The surface this binder covers is a shallow patch on the ABM domain-containing protein, a bacterial protein. One helix runs into a short loop and on into a strand, and the binder lies along that stretch, touching a second helix and part of a second strand at its edges. The patch is mixed in character: there are oily side chains, small residues that leave the backbone exposed, and a few acidic groups.

The binder is a nanobody, a single antibody domain that reaches its target with three variable loops (CDR1, CDR2 and CDR3) and, here, with part of its framework too. No binding has been measured for anything below; the structures and the effects alike are computed predictions.

Target sequence: MGTITIFARMSVEPENVPQVKPLAEEGCRAVRDQPGTLTYDWHYSDEHGTLVVLETYADSAAHIAHMQAEGHGEMMGSLMALIGSIEFYVLGEPTADHAAMLSAVPGAQFYSELANK

Starting binder sequence: QVQLQESGGGLVQPGGSLRLSCAASGDLSNLYNVGWYRQAPGHQRELVAVKFSDGTTNYTESVKGRFTISRDNARKMVYLQMNSLKPEDTAVYYCNAQSRRLIGGTLKLTSYWGQGTQVTVSS

Modelled complex:
């Protein structure tokens, strides 16, 4: 079982970005103590009014550990209150238990690996 | 399609308590979360508390342990119990609700706001 990539694209009105930024910064600080979180990148486009978050995890267990970390649910709740939409993509081969957890996210889209280098 | 009306604000001494109420009406079938925000003069509106349809809640750090959000689905009410009030809690408090609608692979969230109720903490 290989890495798991999470890609989220969210609409965020420009006036909400100042409240999103501290949440993103806290999330980035929190992942420093998570060796299984390989990338955790937040980017915002003023032109598109869109926040993009790209996360890569060593495996399903690493993403589950990330989701269970202290403060994660609180940050996600605060973030969900500040966005207008979300597309949520799961890339890779999650374990059955991990996929079941992610399937509870409305609209989660699962993509199996087609190729890699 | 969601209407929200707040009540229960007022003037209170430091250390006092208030209970804010928010009456919800309209099409509540797709409601995803409800919450309270506040805005003090010269400041941006900030999230105070949110309660999701699965029952989970989140609070901004400055109110944890002092404020409690609750919801009565039968009466279509949302409450904010505010204890141990401080002068820095002075603000207009807004009830918020978000409905959700899945369109293709996109979860759309629509926010509805009440008109606000003033809370003033002063001796």
């Amino acid at each position: 079982m290989g890495t798991i990539t999470i890609f989220a694209r969210m609409s965020v009105e420009p006036e909400n970005v100042p409240q999103v930024k501290p949440l993103a910064e806290e999330g980035c600080r929190a992942v420093r103590d998570q060796p299984g979180t390989l990338t955790y990148d937040w980017h915002y486009s003023d032109e598109h009014g869109t926040l993009v978050v790209l996360e890569t995890y060593a495996d399903s267990a690493a993403h589950i550990a990330h989701m269970q970390a202290e403060g994660h649910g609180e940050m996600m709740g605060s973030l969900m209150a500040l966005i207008g939409s979300i597309e949520f993509y799961v890339l890779g081969e999650p374990t059955a238990d991990h996929a079941a957890m992610l399937s509870a996210v409305p609209g989660a889209q699962f993509y199996s690996e087609l190729a890699n280098k | 399609q969601v209407q929200l009306q707040e009540s229960g604000g007022g003037l209170v001494q430091p250390g006092g308590s208030l209970r804010l109420s928010c009456a919800a009406s309209g099409d509540l079938s797709n409601l995803y979360n409800v919450g309270w925000y506040r805005q003090a003069p010269g400041h941006q509106r900030e999230l105070v508390a949110v309660k999701f349809s699965d029952g989970t809640t989140n609070y901004t750090e400055s109110v944890k342990g002092r404020f409690t959000i609750s919801r009565d689905n039968a009466r279509k009410m949302v409450y904010l119990q505010m204890n141990s009030l401080k002068p820095e809690d002075t603000a207009v408090y807004y009830c918020n609700a978000q409905s959700r609608r899945l369109i293709g692979g996109t979860l759309k969230l629509t926010s509805y706001w009440g008109q606000g109720t003033q809370v003033t903490v002063s001796s």

Residues are numbered sequentially along each chain as shown, not by an antibody numbering scheme.

In the starting pose, the binder's CDR3 does much of the work. Leu107 and Leu109 pair backbone to backbone with the target's Ile86 and Gly84, and their side chains rest against Ile86, Pro106, Ile83 and Gly84. Gln98 uses its side chain to hydrogen-bond the backbone of target Ile83. From CDR1 and CDR2, Tyr32 and Phe52 both lie against target Met80. In the framework, Lys64 forms a salt bridge with target Glu74, and Tyr37 hydrogen-bonds the backbone of target Ala81.

Each mutant below starts from the best design so far, and a mutation is kept only if the mutant is predicted to do better.

### Mutant 1: Thr106Ile

Is Thr106Ile, in CDR3, expected to be affinity-enhancing or affinity-reducing?

Expected to be neither. The two designs come out about level, so the starting binder remains the best design so far. Thr106 sits against target Glu87, and Ile106 does the same. Elsewhere, Gln98 gains a hydrogen bond to the backbone of target Met80, while the backbone of Gly105 loses its bond to target Gln109. Isoleucine is close to threonine in size, which may be why it fits in the same place even without the hydroxyl group.

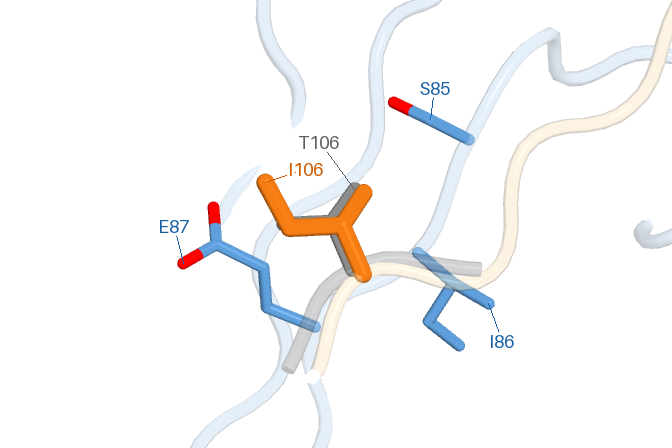
Thr106Ile in close-up, with the old side chain in gray, the new one in orange, and target residues Ser85, Ile86 and Glu87 in blue. Each close-up shows one of several predicted models, with close polar atoms joined by dashes; the text follows the consensus of the predictions, so the two can differ.

### Mutant 2: Thr106Gly

True or false: the Thr106Gly variant would outperform the best design so far in binding the target.

False, it would underperform, and by a large margin in the predictions. The threonine is kept. Its contact with target Glu87 has no counterpart to compare, because the glycine mutant yields no pose that can be trusted. Glycine has no side chain to offer Glu87, and it also makes the backbone more flexible; either could plausibly contribute.

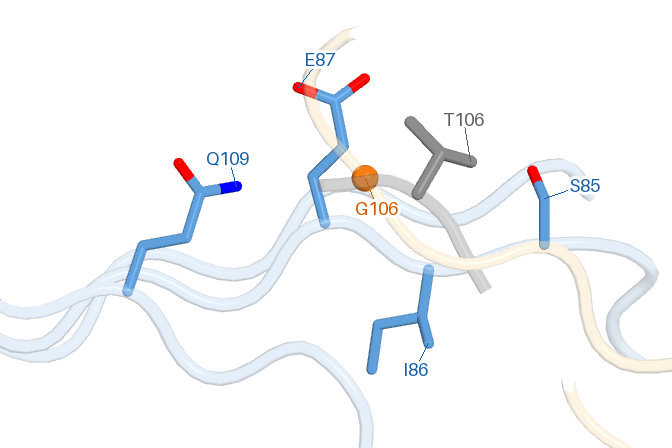
Thr106Gly in close-up, with target residues Ser85, Ile86, Glu87 and Gln109.

### Mutant 3: Arg100Met

What happens to affinity for the target when Arg100Met is introduced into CDR3 of the binder?

Affinity is predicted to fall steeply, so Arg100 stays. In the best design so far this arginine makes only a glancing contact with target Pro106, and with methionine in its place the predicted complex is no longer well defined. The mutation removes a positive charge, but so slight a contact does not explain so large a loss.

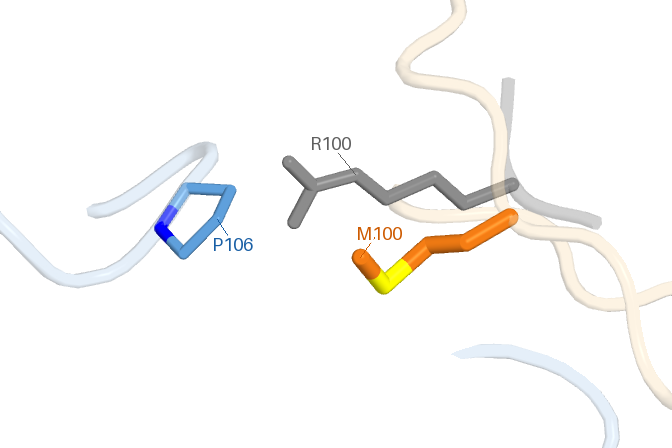
Arg100Met in close-up, with target residue Pro106.

### Mutant 4: Leu109Ser

Is Leu109Ser, in CDR3, expected to be affinity-enhancing or affinity-reducing?

Expected to be reducing, strongly so, and the leucine is retained. Leu109 lies against target Ile83 and Gly84, and its backbone pairs with that of Gly84. For the serine mutant, no reliable arrangement emerges. Serine is smaller and polar, so a likely reason is that it cannot replace leucine's oily contact with Ile83.

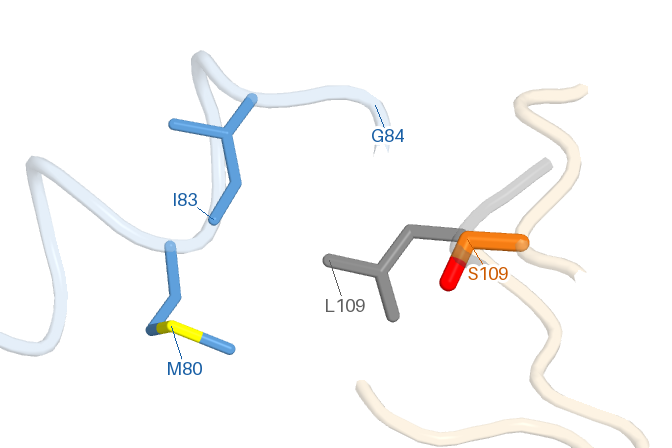
The Leu109Ser variant laid onto the earlier design's pose, with target residues Met80, Ile83 and Gly84.

### Mutant 5: Gln98Thr

True or false: the Gln98Thr variant would outperform the best design so far in binding the target.

False, it would underperform; the predicted drop is large, and Gln98 stays in place. This CDR3 glutamine uses its side chain to hydrogen-bond the backbone of target Ile83. Threonine is also polar, but it is shorter, and may not reach far enough to do the same job. The mutant's own contacts cannot be read, since its pose is too uncertain.

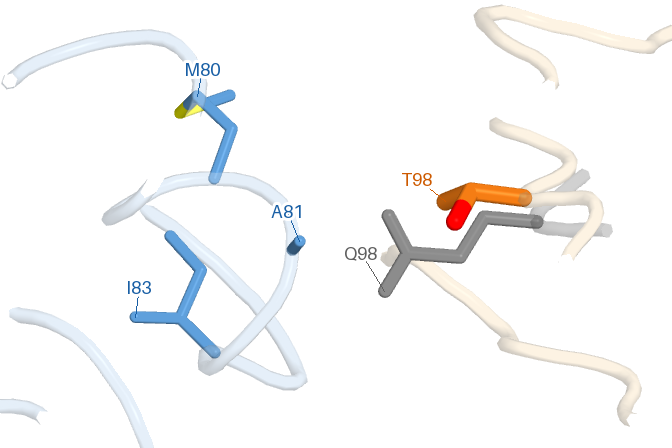
Gln98Thr in close-up, with target residues Met80, Ala81 and Ile83.

### Mutant 6: Thr106His

What happens to affinity for the target when Thr106His is introduced into the binder?

Affinity is expected to fall a long way, and Thr106 is kept once more. Where threonine rests on target Glu87, histidine leaves the complex without a dependable predicted pose. Histidine can carry a positive charge, which might seem welcome beside an acidic residue, but its ring is also much bulkier than threonine. Size may be the obstacle here.

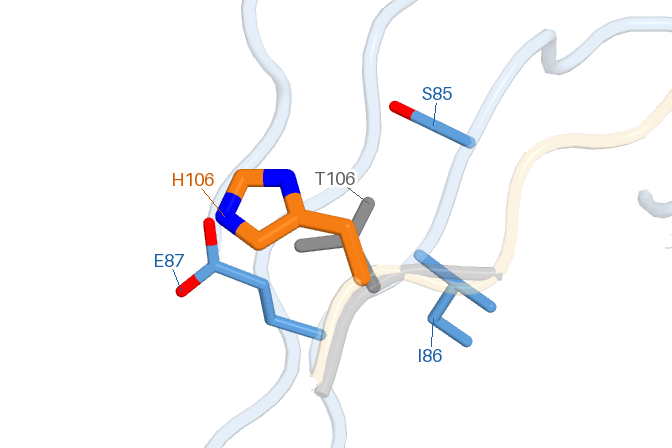
Thr106His in close-up, with target residues Ser85, Ile86 and Glu87.

### Mutant 7: Gly105Tyr

Is Gly105Tyr, in CDR3, expected to be affinity-enhancing or affinity-reducing?

Expected to be reducing, and severely; the glycine remains. Gly105 hydrogen-bonds target Gln109 through its backbone. That bond alone is a poor explanation, because the Thr106Ile mutant loses it and still holds level. The more likely trouble is the large side chain now placed where there was none, though the tyrosine mutant's pose is too unsure to show it.

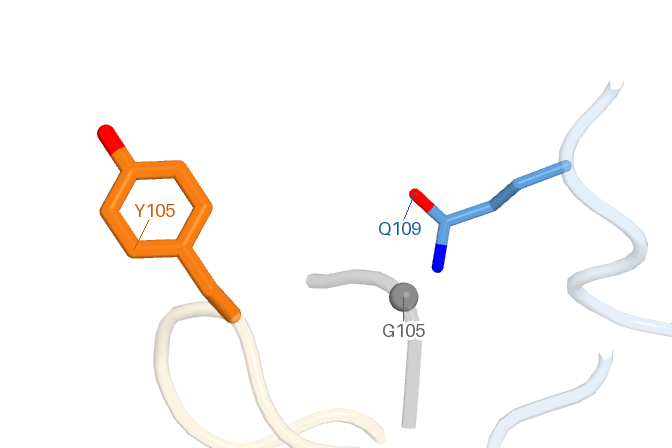
The Gly105Tyr variant laid onto the earlier design's pose, with target residue Gln109.

### Mutant 8: Arg100Leu

True or false: the Arg100Leu variant would outperform the best design so far in binding the target.

False, it would underperform badly, according to the predictions, and the arginine stays. As with methionine at this position, an uncharged, oily side chain replaces a charged one and the predicted pose loses its certainty. Arg100 has only that marginal contact with target Pro106, so the contacts again leave the size of the effect unexplained.

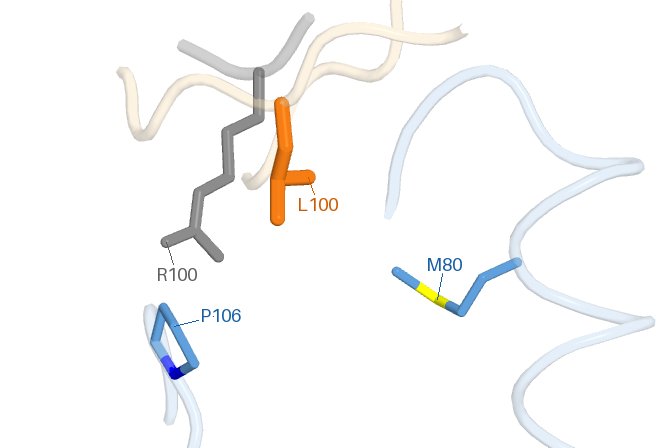
Arg100Leu in close-up, with target residues Met80 and Pro106.

### Mutant 9: Asn33Ser

What happens to affinity for the target when Asn33Ser is introduced into CDR1 of the binder?

Affinity is predicted to fall, plainly but not drastically, so Asn33 is kept. Neither the asparagine nor the serine has a steady contact with the target. What changes is elsewhere: Gln98 of the binder loses its hydrogen bond to the backbone of target Ile83. The effect therefore looks indirect, and how position 33 influences Gln98 is not visible in the contacts.

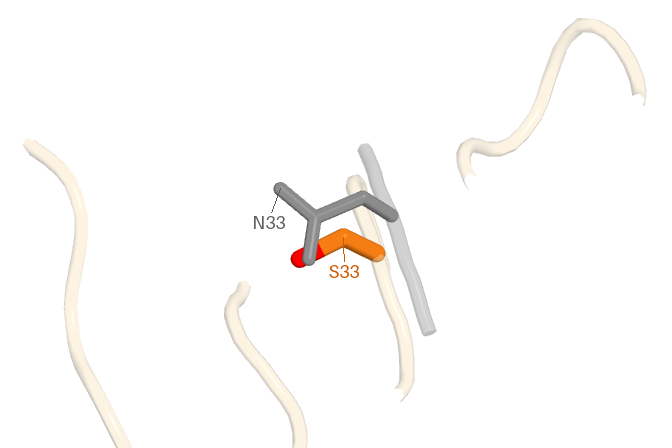
Asn33Ser in close-up; no target residue is close enough to be drawn.

### Mutant 10: Phe52Asn

Is Phe52Asn, in CDR2, expected to be affinity-enhancing or affinity-reducing?

Expected to be reducing, to a clear but moderate degree, and the phenylalanine stays. Phe52 rests on target Gly77 and Met80. Asn52 keeps only a faint touch on Gly77 and loses Met80 altogether. Gln98 meanwhile exchanges its bond to the backbone of Ile83 for one to the backbone of Met80. A smaller, polar side chain is probably a poor partner for the oily Met80.

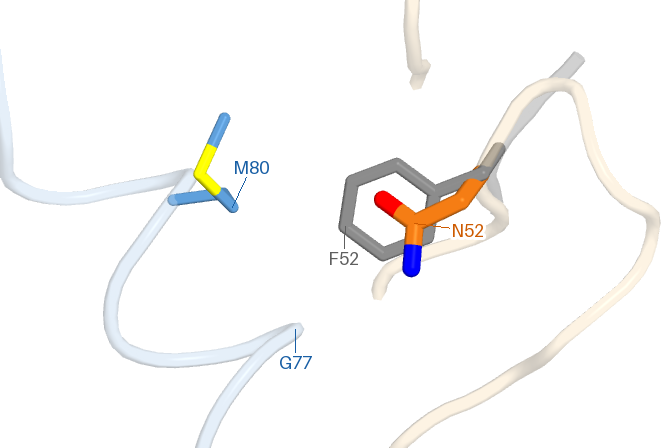
Phe52Asn in close-up, with target residues Gly77 and Met80.

### Mutant 11: Asn58Asp

True or false: the Asn58Asp variant would outperform the best design so far in binding the target.

False, the two would tie, as far as the predictions can tell, and the best design so far is unchanged. Asn58, in CDR2, rests on target Glu74 and hydrogen-bonds its backbone. Asp58 bonds to the backbone of neighboring Gly73 instead, touching both residues. The binder's Lys64 loses its salt bridge with Glu74, and Tyr32 trades Met80 for Pro106. Tyr37 now rests on Ala81 and bonds to the backbone of Gly77 rather than that of Ala81. Placing a negative charge near Glu74 looks unfavorable, but the new contacts may make up for it.

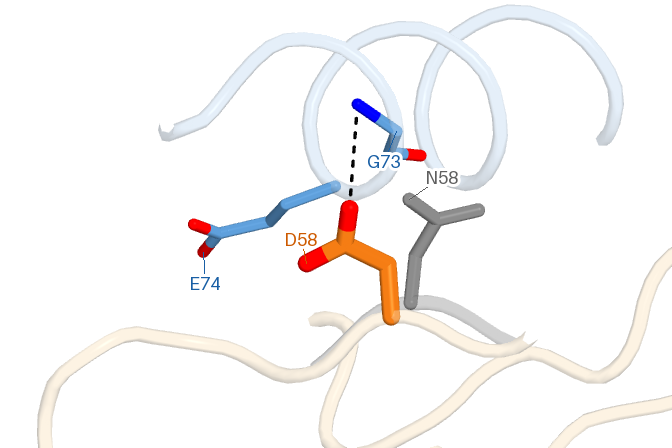
Asn58Asp, with the old binder laid onto the new pose, and target residues Gly73 and Glu74.

### Mutant 12: Phe52Tyr

What happens to affinity for the target when Phe52Tyr is introduced into the binder?

Affinity is expected to fall, again by a clear but moderate amount, and Phe52 is retained. Although tyrosine keeps the aromatic ring, it only grazes target Gly77 and no longer meets Met80. Tyr32 also leaves Met80, Tyr37 gives up its hydrogen bond to the backbone of Ala81, and Lys64 drops its salt bridge with Glu74. New contacts from Gln44 to Gln19 and from Leu47 to Gly77 do not appear to compensate. The added hydroxyl makes the side chain more polar, which may suit this spot less well, as with asparagine.

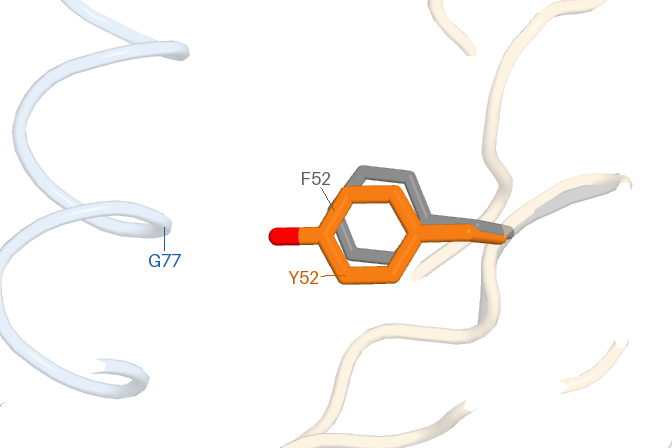
Phe52Tyr, with the old binder laid onto the new pose, and target residue Gly77.

### Mutant 13: Gly105Leu

Is Gly105Leu expected to be affinity-enhancing or affinity-reducing?

Expected to be reducing, by a large amount, so glycine keeps its place. Leucine differs greatly from tyrosine, being neither aromatic nor polar, yet it too leaves the complex without a credible predicted pose. What the two share is bulk, which suggests that this point in CDR3, near target Gln109, has little room for a side chain.

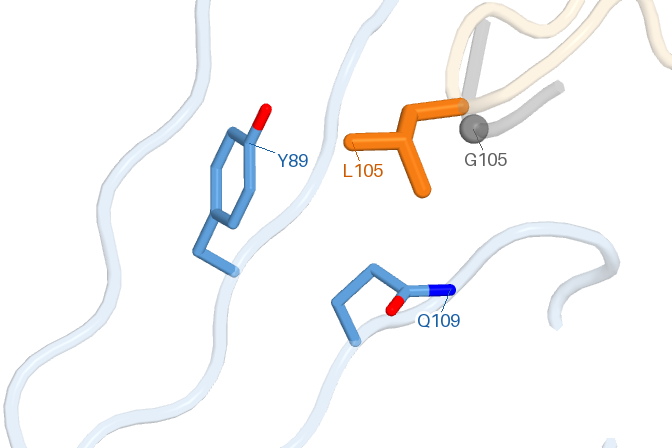
Gly105Leu in close-up, with target residues Tyr89 and Gln109.

### Mutant 14: Thr106Tyr

True or false: the Thr106Tyr variant would outperform the best design so far in binding the target.

False, it would underperform, with a steep predicted loss, and Thr106 stays. Tyrosine has a hydroxyl group, as threonine does, but on a far larger side chain, and threonine's contact with target Glu87 gives way to an unsettled pose. Together with the histidine result, this hints that a ring is too big here.

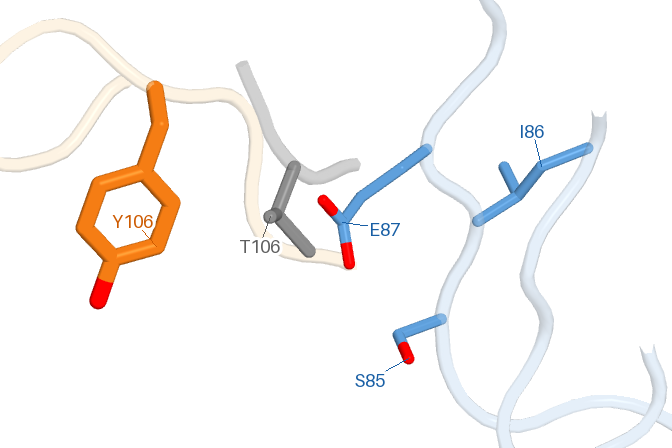
The Thr106Tyr variant laid onto the earlier design's pose, with target residues Ser85, Ile86 and Glu87.

### Mutant 15: Tyr32Ile

What happens to affinity for the target when Tyr32Ile is introduced into CDR1 of the binder?

Affinity is predicted to fall sharply, and the tyrosine is kept. Tyr32 lies against target Met80. Isoleucine is oily enough to suit a methionine, but it is smaller and has no aromatic ring, and the predicted complex loses its definition. The lost ring is a reasonable suspect, though no other replacement here tests the idea.

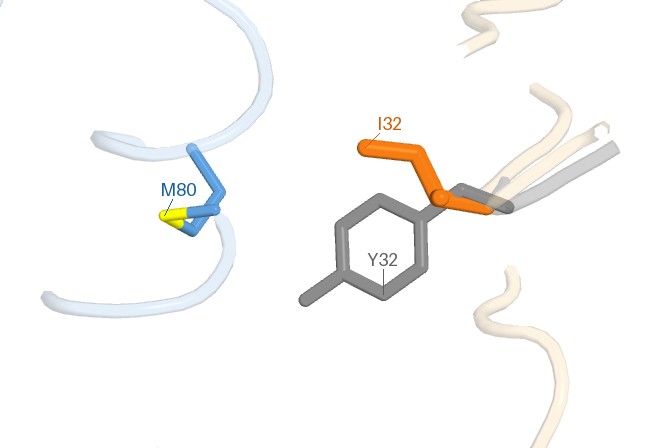
The Tyr32Ile variant laid onto the earlier design's pose, with target residue Met80.

### Mutant 16: Gln98Arg

Is Gln98Arg, in CDR3, expected to be affinity-enhancing or affinity-reducing?

Expected to be enhancing, by a clear margin, so Gln98Arg is carried forward in the new best design so far. Gln98 hydrogen-bonds the backbone of target Ile83. Arg98 bonds to the backbones of both Met80 and Ile83, and also rests on Ala81. Gln44 gains a contact with target Glu15, while Gly105 loses its backbone bond to Gln109. Arginine's longer side chain probably lets it engage more of this stretch, in keeping with the poor showing of the shorter threonine.

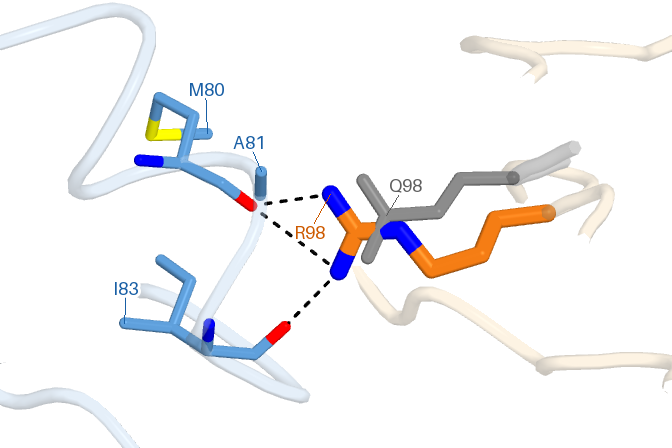
Gln98Arg in close-up, with target residues Met80, Ala81 and Ile83.

### Mutant 17: Val50Phe

True or false: the Val50Phe variant, built on the design carrying Arg98, would outperform the best design so far in binding the target.

False, it would underperform, by a plain margin in the predictions, and Val50 remains. This CDR2 valine rests on target Ala81. Phenylalanine keeps that contact and adds Gly77 and Ser78, so the contacts alone would suggest a gain. The larger ring may be crowded against these small residues, but that is only a guess.

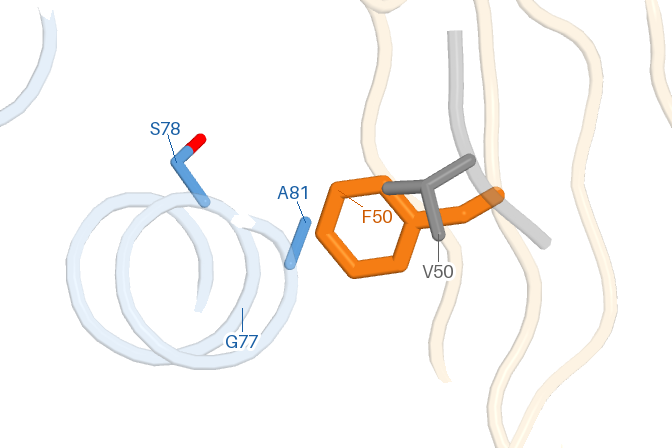
Val50Phe in close-up, with target residues Gly77, Ser78 and Ala81.

### Mutant 18: Leu109Phe

What happens to affinity for the target when Leu109Phe is introduced alongside Arg98?

Affinity is predicted to rise clearly, and Leu109Phe joins Gln98Arg in the new best design so far. Leu109 rests on target Gly84 and pairs with its backbone. Phe109 keeps both contacts and also reaches Met80 and Ile83. Arg98 gains a bond to the backbone of Ala81, while Tyr32 and Phe52 both let go of Met80. A larger, oily aromatic side chain probably covers more of this greasy patch than leucine does.

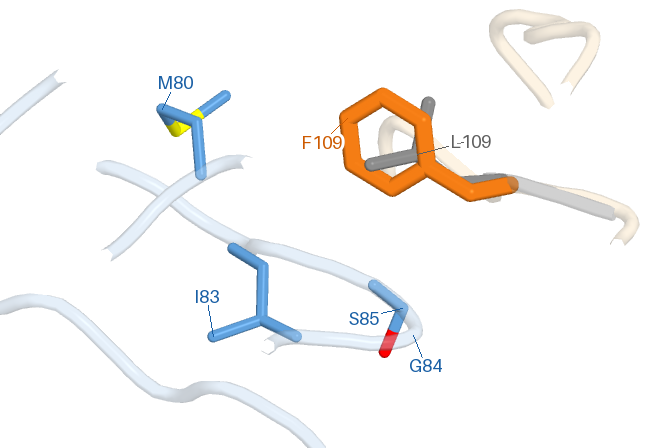
Leu109Phe in close-up, with target residues Met80, Ile83, Gly84 and Ser85.

### Mutant 19: Arg98Gln

Is Arg98Gln, which restores the original residue while Phe109 stays, expected to be affinity-enhancing or affinity-reducing?

Expected to be reducing, and heavily, so Arg98 is retained. It hydrogen-bonds the backbones of target Met80, Ala81 and Ile83 and rests on Ala81; with glutamine, no firm pose is predicted. Glutamine is shorter and uncharged, yet it serves in the starting design beside Leu109. Phe109 therefore seems to depend on Arg98, though the contacts do not show how.

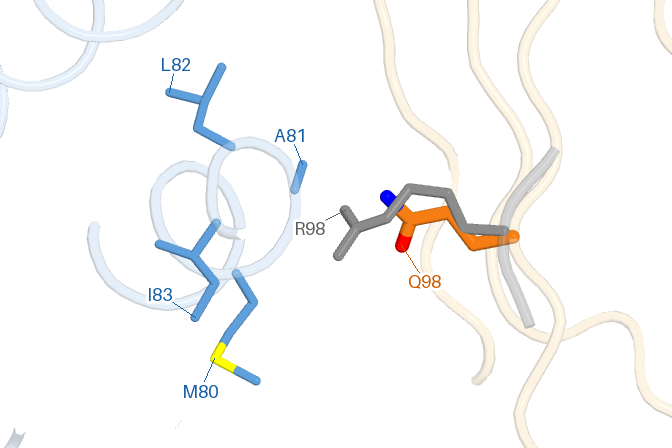
The Arg98Gln variant laid onto the earlier design's pose, with target residues Met80, Ala81, Leu82 and Ile83.

### The best design overall

The best design overall is the starting binder with Gln98Arg/Leu109Phe, predicted to be far better than the start.

Final binder sequence: QVQLQESGGGLVQPGGSLRLSCAASGDLSNLYNVGWYRQAPGHQRELVAVKFSDGTTNYTESVKGRFTISRDNARKMVYLQMNSLKPEDTAVYYCNARSRRLIGGTLKFTSYWGQGTQVTVSS

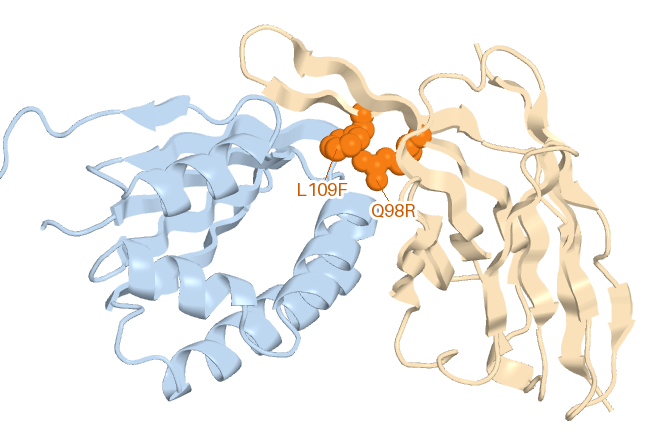
The whole final complex, with the target in pale blue, the binder in pale orange, and the side chains that differ from the start as orange spheres.

### What this target wants from a binder

The predictions favor a CDR3 that holds the target's stretch from Met80 to Glu87. Position 98 wants a long side chain able to hydrogen-bond exposed backbone: arginine is best, glutamine serves only beside Leu109, and threonine fails. Position 109 wants an oily side chain. Phenylalanine is favored over leucine, though only tested with Arg98 present, and serine is to be avoided. Between them, Leu107 pairs with the backbone of Ile86 and rests on Ile86 and Pro106; it was never varied, so its importance is inferred from contacts alone.

Position 106 wants a side chain of middling size against Glu87. Threonine and isoleucine are predicted to be equals, while glycine, histidine and tyrosine all do badly. Position 105 is best left as glycine, since both bulky replacements fail. Arg100 should stay as well: methionine and leucine are both costly, for reasons its faint contact does not reveal.

In CDR2, position 52 favors phenylalanine over the more polar asparagine and tyrosine. Valine is better than phenylalanine at position 50, a reminder that extra contacts need not mean stronger predicted binding. Position 58 accepts asparagine or aspartate near Glu74. In CDR1, Tyr32 and Asn33 are best kept, even though Tyr32 no longer touches Met80 in the final pose and Asn33 has no steady contact in the start.

The framework contributes too. In the final pose, Lys64 and Arg45 form salt bridges with the target's Glu74 and Glu15, and Tyr37 hydrogen-bonds the backbone of Ala81. None of these three was varied, but keeping positive charges opposite the acidic residues is a sensible default.